The target is a DUF6972 domain-containing protein from Cyanophyceae.

Target sequence: MSLENLARNDQRYIDRHLRGTQQMQRELSRTGSADVFVDEAMLRWVEQKLLQNVIFTGRVRGADQYGYLFNDVIGYRIDLKGSEIPLCYGELKIKDGRYHAIPRTKASY

Starting antibody Fv, with its heavy chain (HC) and light chain (LC) each numbered sequentially: VH: QVQLKESGPGLVAPSQSLSITCTVSGFSLTDYVVNWIRQPPGKGLEWLGMITVGGGTTYNSALKSRLSITKDNSKSQVFLKMNSLQTDDTARYYCAREANDDFAREALDYWGQGTLVTVSA VL: DIQMTQTTSSLSASLGDRVTISCRASHDIDGELNWYQQKPDGTLKLLIYYANSLDSGVPSRFSGSGSGTDYSLTISNLEQEDVATYFCQQFYTWAFTFGGGTKLEIK

Here is the predicted structure of the unmutated complex.
């Protein structure tokens, strides 16, 4: 896989998965939950890990997906009451030469 | 297959209450926000409100005093109740799923066929 | 609430034409706008999300553009199946609002 032709997606897609951002707060308020990485360093590490990993999991809404179940917690699902559930599945989406990573419980469909 | 289907009373008298059920399949209500929208005959679309994955609700401010949205996750059903019906509440009522795939967030990616409700004396 | 205005309520065009449908928001909505197609039987379908992103399975002759308060949907090479009413919808606020719709007919 040629990595030199891919760029990170728009910041709004990345910020949605970082704690404390306006995008994260909007997602939490609108839907009742938000999925965030432990921190930005973890997000960057998961991005690079998934870009090096060729485990294709499917194509959803025109985006190619790659996924990996990590041995450790990479993020949390936060609800409106402040409860947090650990997330160990990392998903990379690629569309139109751009990528971003999402922490999840399992592959999306 | 993702599907939503509305089931309502058809004809209702003024001042009565409307109850519509949206039955969903192919996805879980614990994963997706569901919205309600109506369309009076020959007119445009009016958003009524929504219910979050956790059961929180938000309503159109103009109709808020008359609306209640609830759901039963285990039955895959979302319920719309509207009180104090008048003839101008005659419309086709739709339920619609809100996308959650990170790209089309806050877009209504699947709609029910809608159910016509006529409010007539 | 943010008011969405589609000043053209109906539009008549010929097969093969390029048509443009306009939508204007009362406030800057930063591209947070979707487009829907409603067929004559009343069925609704998402076409464009986030102003200019084509939904999966939508023909490439559809495109969206605009920024700030002014947005448009363009259909190139108009086909009979494109007979429908087109609605814009903002999601900049929690309370979604729709434009009044533009009905497209083939003459």

Every structure and outcome here is a computed prediction, and none is a measurement.

## Variant 1

Problem: LC Leu54 in CDR-L2 grazes target Lys95, and LC Phe91 in CDR-L3 makes a backbone hydrogen bond to target Arg26. Is predicted binding lower or higher after LC Leu54Glu/Phe91Asp?

Solution: Lower, so the starting design remains the baseline. LC Glu54 finds no lasting partner, and LC Asp91 only keeps the backbone bond. Both acids probably pay for shedding water without gaining a salt bridge.

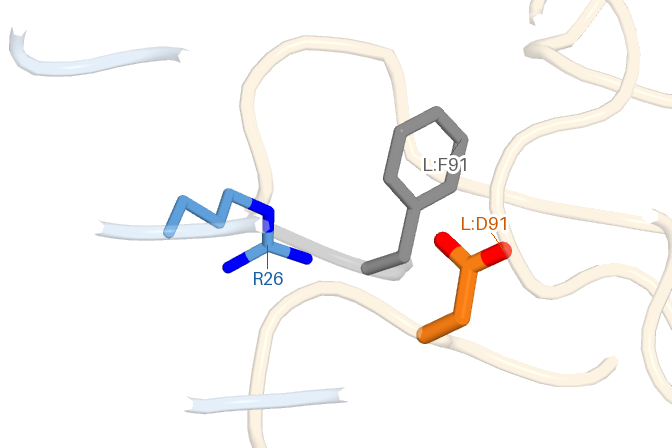
LC Phe91Asp beside target Arg26, with the old side chain gray, the new one orange and the target blue. Dashes in these pictures mark polar contacts in a single prediction; the text follows the consensus of the predictions, so the two can differ.

## Variant 2

Problem: HC Ala99 in CDR-H3 brushes target Arg61, which forms a salt bridge with LC Asp55 in CDR-L2. Would you expect HC Ala99Arg/LC Asp55Gln to help the antibody engage the target?

Solution: No, it is predicted to hinder engagement greatly, and the baseline stays. The antibody cannot be placed reliably. Removing an acid while adding a positive charge near target Arg61 plausibly turns attraction into repulsion.

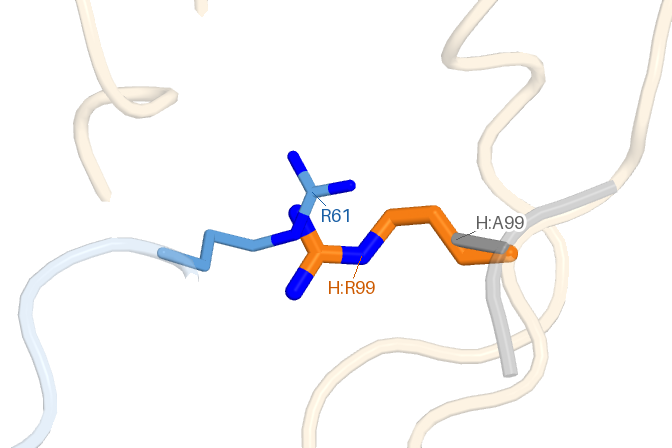
HC Ala99Arg laid onto the earlier design's pose, near target Arg61.

## Variant 3

Problem: HC Asn35 in CDR-H1 hydrogen-bonds to target Arg30. What is the expected affinity change for HC Asn35Tyr?

Solution: A large predicted decrease, so the mutation is dropped. No dependable binding arrangement emerges. The bulky ring may crowd the space that target Arg30 occupies.

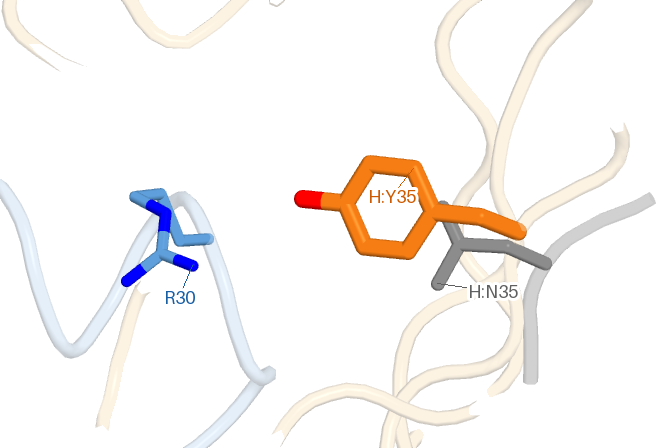
HC Asn35Tyr with target Arg30.

## Variant 4

Problem: HC Arg105 in CDR-H3 pairs with target Glu27 but lies against the like-charged target Arg16. LC Phe96 in CDR-L3 rests on target Arg30. Does HC Arg105Phe/LC Phe96His tend to improve or spoil modelled binding?

Solution: It improves modelled binding, and both mutations enter the baseline. HC Phe105 lies against target Arg12, Tyr13 and Arg16, while LC His96 only skims target Arg26 and Arg30. HC Val33 and Thr52 move from target Thr31 to Arg30, which loses its bond to HC Asn35. Trading repulsion for aromatic packing probably outweighs the lost salt bridge, although neither mutation is tested alone.

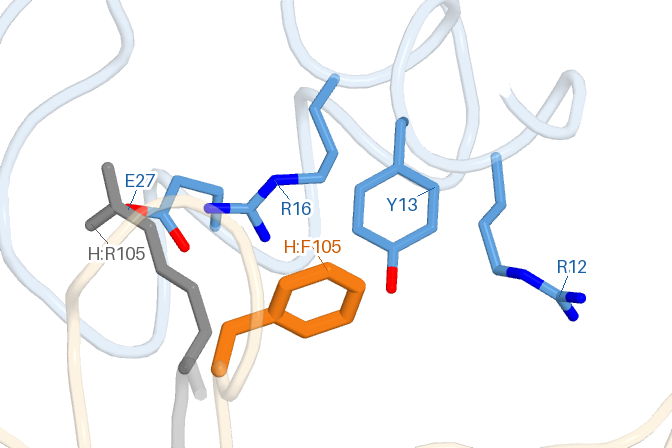
HC Arg105Phe among target Arg12, Tyr13, Arg16 and Glu27.

## Variant 5

Problem: HC Asp101 in CDR-H3 lies against target Arg61 in a salt bridge, and LC Tyr92 in CDR-L3 makes a backbone hydrogen bond to target Arg26. How is predicted binding affected by HC Asp101Val/LC Tyr92Val?

Solution: Very negatively, and the baseline stands. The modelled complex is too uncertain to interpret. Losing the salt bridge is the likelier cause, since valine can still offer a backbone bond.

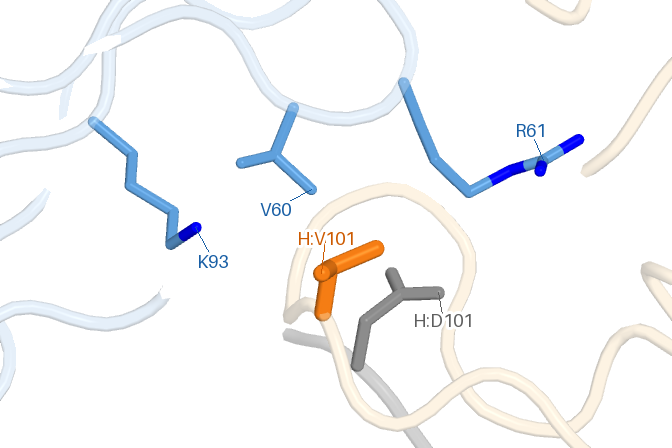
HC Asp101Val near target Val60, Arg61 and Lys93.

## Variant 6

Problem: HC Phe105 covers target Arg12, Tyr13 and Arg16, and LC Tyr92 has its backbone bond to target Arg26. Is predicted binding lower or higher after HC Phe105Met/LC Tyr92Asn?

Solution: Lower, so neither is kept. LC Asn92 preserves the bond, but HC Met105 reaches only target Arg16, and HC Val33, Thr52 and Val53 lose contacts with target Arg30. A flexible chain seems to cover this patch less well than a flat ring, though the LC mutation may contribute.

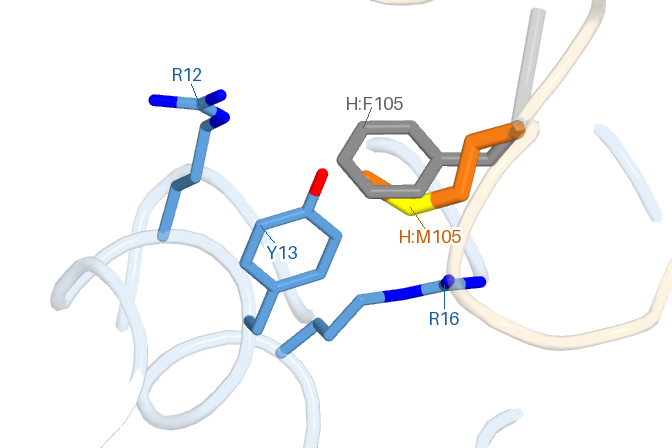
HC Phe105Met beside target Arg12, Tyr13 and Arg16.

## Variant 7

Problem: LC Glu32 in CDR-L1, originally paired with target Arg26, now just grazes target Arg12 and Gln23. LC Ala95 in CDR-L3 has no consistent target contact. Would you expect LC Glu32Ser/Ala95Val to help engagement?

Solution: Yes, it is predicted to help, and this variant becomes the baseline. LC Ser32 hydrogen-bonds to target Arg12, while LC Val95 gains no partner. A short hydroxyl side chain may fit better than an underused acid, but an indirect effect of the valine remains possible.

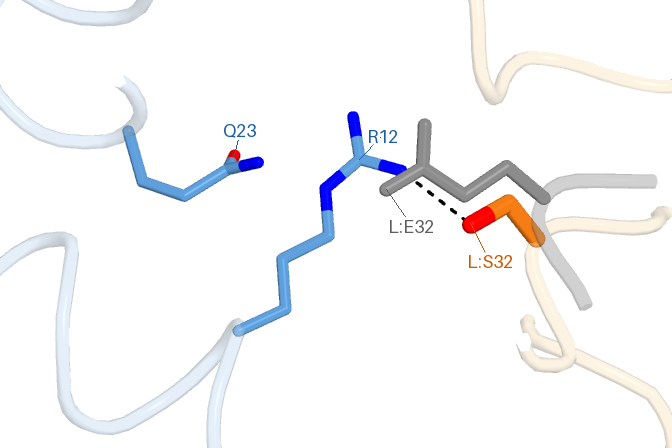
LC Glu32Ser with target Arg12 and Gln23.

## Variant 8

Problem: HC Phe105 rests on target Arg12, Tyr13 and Arg16, and LC Ser32 bonds to the same Arg12. What is the expected affinity change for HC Phe105Arg/LC Ser32Glu, which restores two starting residues?

Solution: A predicted decrease, leaving the baseline in place. Salt bridges to target Glu27 and Arg26 return, but HC Arg105 again sits beside target Arg16. The antibody shifts, gaining contacts with target Thr31, Arg77 and Tyr109 and losing several with target Arg30. The extra charge pairs apparently do not repay the repulsion and lost packing.

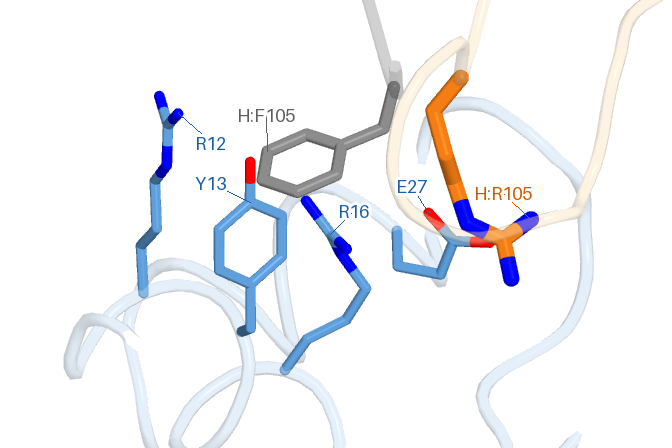
HC Phe105Arg among target Arg12, Tyr13, Arg16 and Glu27.

## Variant 9

Problem: HC Phe105 lies along the target helix bearing Arg12, Tyr13 and Arg16, and LC Thr93 in CDR-L3 makes a backbone hydrogen bond to target Arg26. Does HC Phe105Pro/LC Thr93Ser tend to improve or spoil modelled binding?

Solution: It spoils modelled binding badly and is discarded. HC Pro105 hardly reaches target Arg16, LC Ser93 only brushes target Arg26, and contacts around target Arg30 and Thr31 rearrange. Proline lacks the broad aromatic face and may also distort the loop.

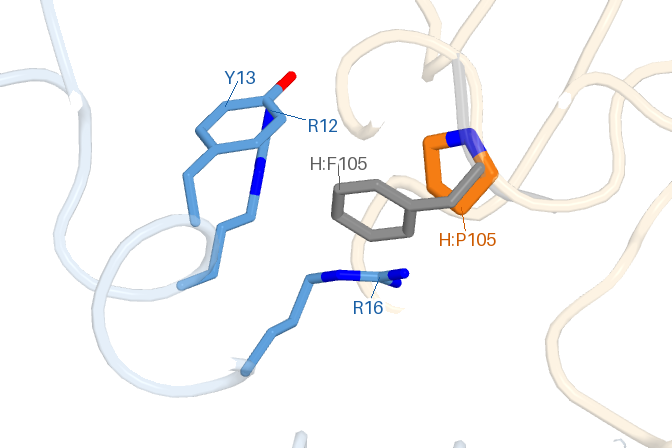
HC Phe105Pro beside target Arg12, Tyr13 and Arg16.

## Variant 10

Problem: HC Thr52 in CDR-H2 touches target Arg30, while HC Phe105 covers target Arg12, Tyr13 and Arg16. How is predicted binding affected by HC Thr52Val/Phe105Arg?

Solution: Very negatively, so the baseline holds. HC Val52 still touches target Arg30, and HC Arg105 pairs with target Glu27 while pressing against target Arg16. LC Tyr50 loses contact with target Asp10, and LC Thr93 loses its bond to target Arg26. The arginine is again a likely liability, although removing the threonine hydroxyl may add to the cost.

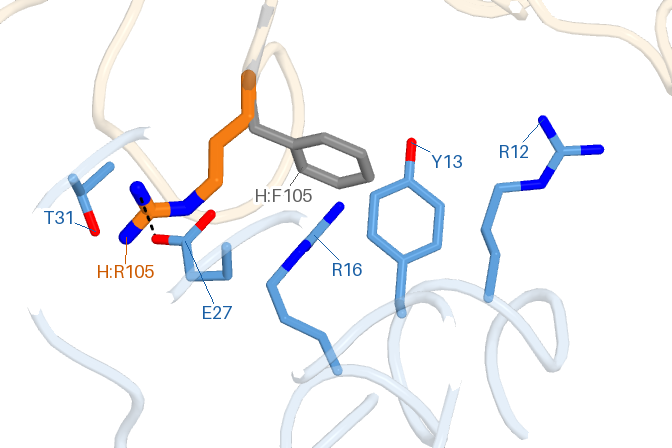
HC Phe105Arg with target Arg12, Tyr13, Arg16, Glu27 and Thr31.

## Variant 11

Problem: HC Thr52 rests against target Arg30. HC Asp102 in CDR-H3 forms a salt bridge with target Arg16, hydrogen-bonds to target His17 and His100, and touches target Lys93 and Ile102. Is predicted binding lower or higher after HC Thr52Tyr/Asp102Leu?

Solution: Much lower, and the baseline is unchanged. No trustworthy complex results. Leucine cannot sustain the aspartate's polar network, and tyrosine may crowd target Arg30, so either could be responsible.

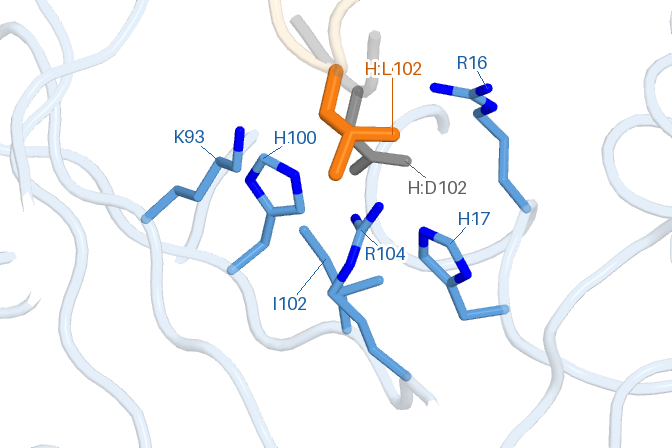
HC Asp102Leu among target Arg16, His17, Lys93, His100, Ile102 and Arg104.

## Variant 12

Problem: In CDR-H3, HC Glu98 forms a salt bridge with target Arg30, and HC Glu106 pairs with target Arg12, Arg26 and Arg30. Would you expect HC Glu98Asp/Glu106Thr to help engagement?

Solution: No, it is predicted to hinder engagement severely, so both glutamates stay. The antibody's placement becomes uncertain. Aspartate has less reach and threonine has no charge, which probably leaves these target arginines poorly compensated.

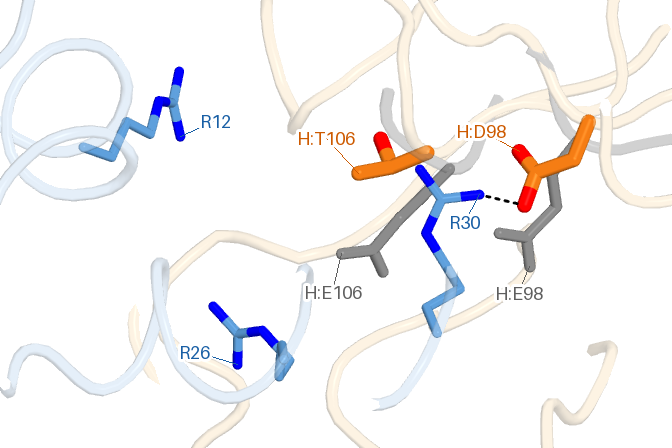
HC Glu98Asp/Glu106Thr with target Arg12, Arg26 and Arg30.

## Variant 13

Problem: LC Tyr50 in CDR-L2 lies against target Asp10, Arg12 and Tyr13. What is the expected affinity change for LC Tyr50Gln?

Solution: None to speak of is predicted, and the baseline keeps its tyrosine. LC Gln50 hydrogen-bonds to target Arg12 and still touches target Tyr13. LC Asp30 gains a backbone bond to target Arg12, while some CDR-H3 contacts disappear. The gains and losses seem to cancel.

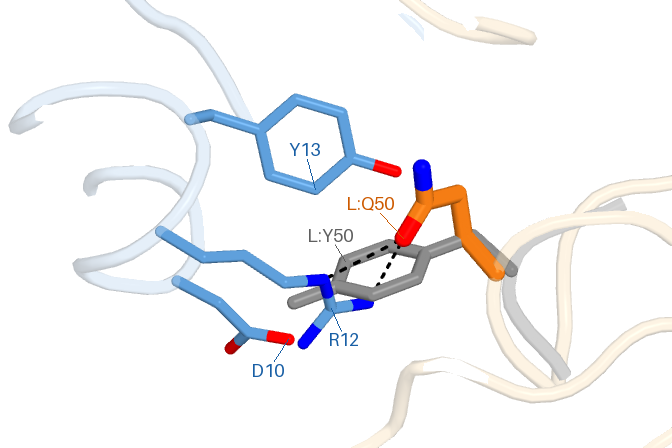
LC Tyr50Gln beside target Asp10, Arg12 and Tyr13.

## Variant 14

Problem: HC Phe105 contacts target Arg12, Tyr13 and Arg16. LC Phe91 also leans on target Arg12 and has a backbone bond to target Arg26. Does HC Phe105Arg/LC Phe91Arg tend to improve or spoil modelled binding?

Solution: It spoils modelled binding greatly, and neither mutation is carried forward. No clear binding mode is found. Putting positive charges in place of both rings probably repels this arginine-rich surface.

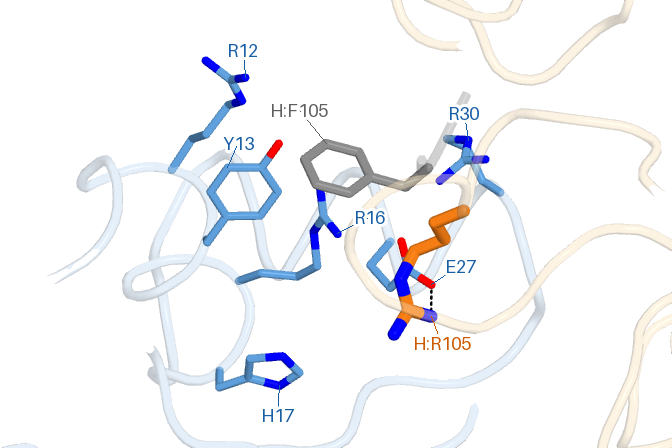
HC Phe105Arg near target Arg12, Tyr13, Arg16, His17, Glu27 and Arg30.

## Variant 15

Problem: HC Phe103 in CDR-H3 sits among target Tyr13, Ala63, Lys93, Lys95 and His100, with a backbone hydrogen bond to that tyrosine. How is predicted binding affected by HC Phe103Leu?

Solution: Positively, and the mutation joins the baseline. HC Leu103 keeps the backbone bond and nestles against target Val60, Arg61, Ala63 and Lys93, while HC Asp102 gains a backbone bond to target His100. This lone mutation earns the credit, perhaps because a smaller, branched side chain lets the loop settle more snugly.

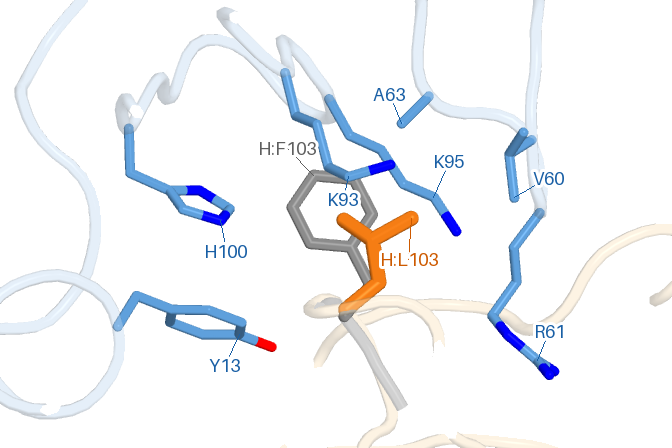
HC Phe103Leu among target Tyr13, Val60, Arg61, Ala63, Lys93, Lys95 and His100.

## What the predictions favor

The best design overall carries HC Phe103Leu/Arg105Phe and LC Glu32Ser/Ala95Val/Phe96His. It is predicted to bind far better than the starting design, with a confidently modelled interface.

Final sequence: VH: QVQLKESGPGLVAPSQSLSITCTVSGFSLTDYVVNWIRQPPGKGLEWLGMITVGGGTTYNSALKSRLSITKDNSKSQVFLKMNSLQTDDTARYYCAREANDDLAFEALDYWGQGTLVTVSA VL: DIQMTQTTSSLSASLGDRVTISCRASHDIDGSLNWYQQKPDGTLKLLIYYANSLDSGVPSRFSGSGSGTDYSLTISNLEQEDVATYFCQQFYTWVHTFGGGTKLEIK

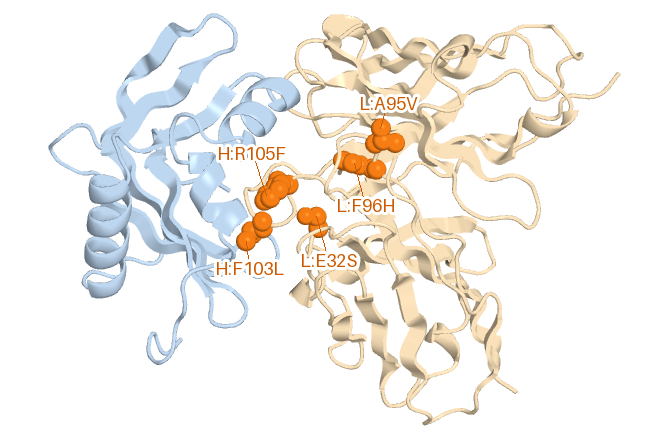
The whole final complex, with the target pale blue, the binder pale orange and side chains that differ from the start as orange spheres.

The predictions favor precisely placed acids facing the target's arginines. HC Glu98 pairs with target Arg30, HC Glu106 with target Arg12, Arg26 and Arg30, and HC Asp102 with target Arg16. HC Asp101, HC Asp109 and LC Asp55 surround target Arg61.

Between these charges, they favor an aromatic ring at HC 105, leucine over phenylalanine at HC 103, and probably a small hydrogen-bonding residue at LC 32. Of these preferences, only the leucine is tested in isolation. LC 91 to 93 hold target Arg26 through backbone bonds, and LC 50 accepts tyrosine or glutamine.

The predictions argue against removing or shortening the paired acids, adding arginine beside the target's own, and placing a bulky ring at HC 35 or proline at HC 105. Extra negative charge alone does not appear to help: an acid needs a partner within reach and a position where it fits.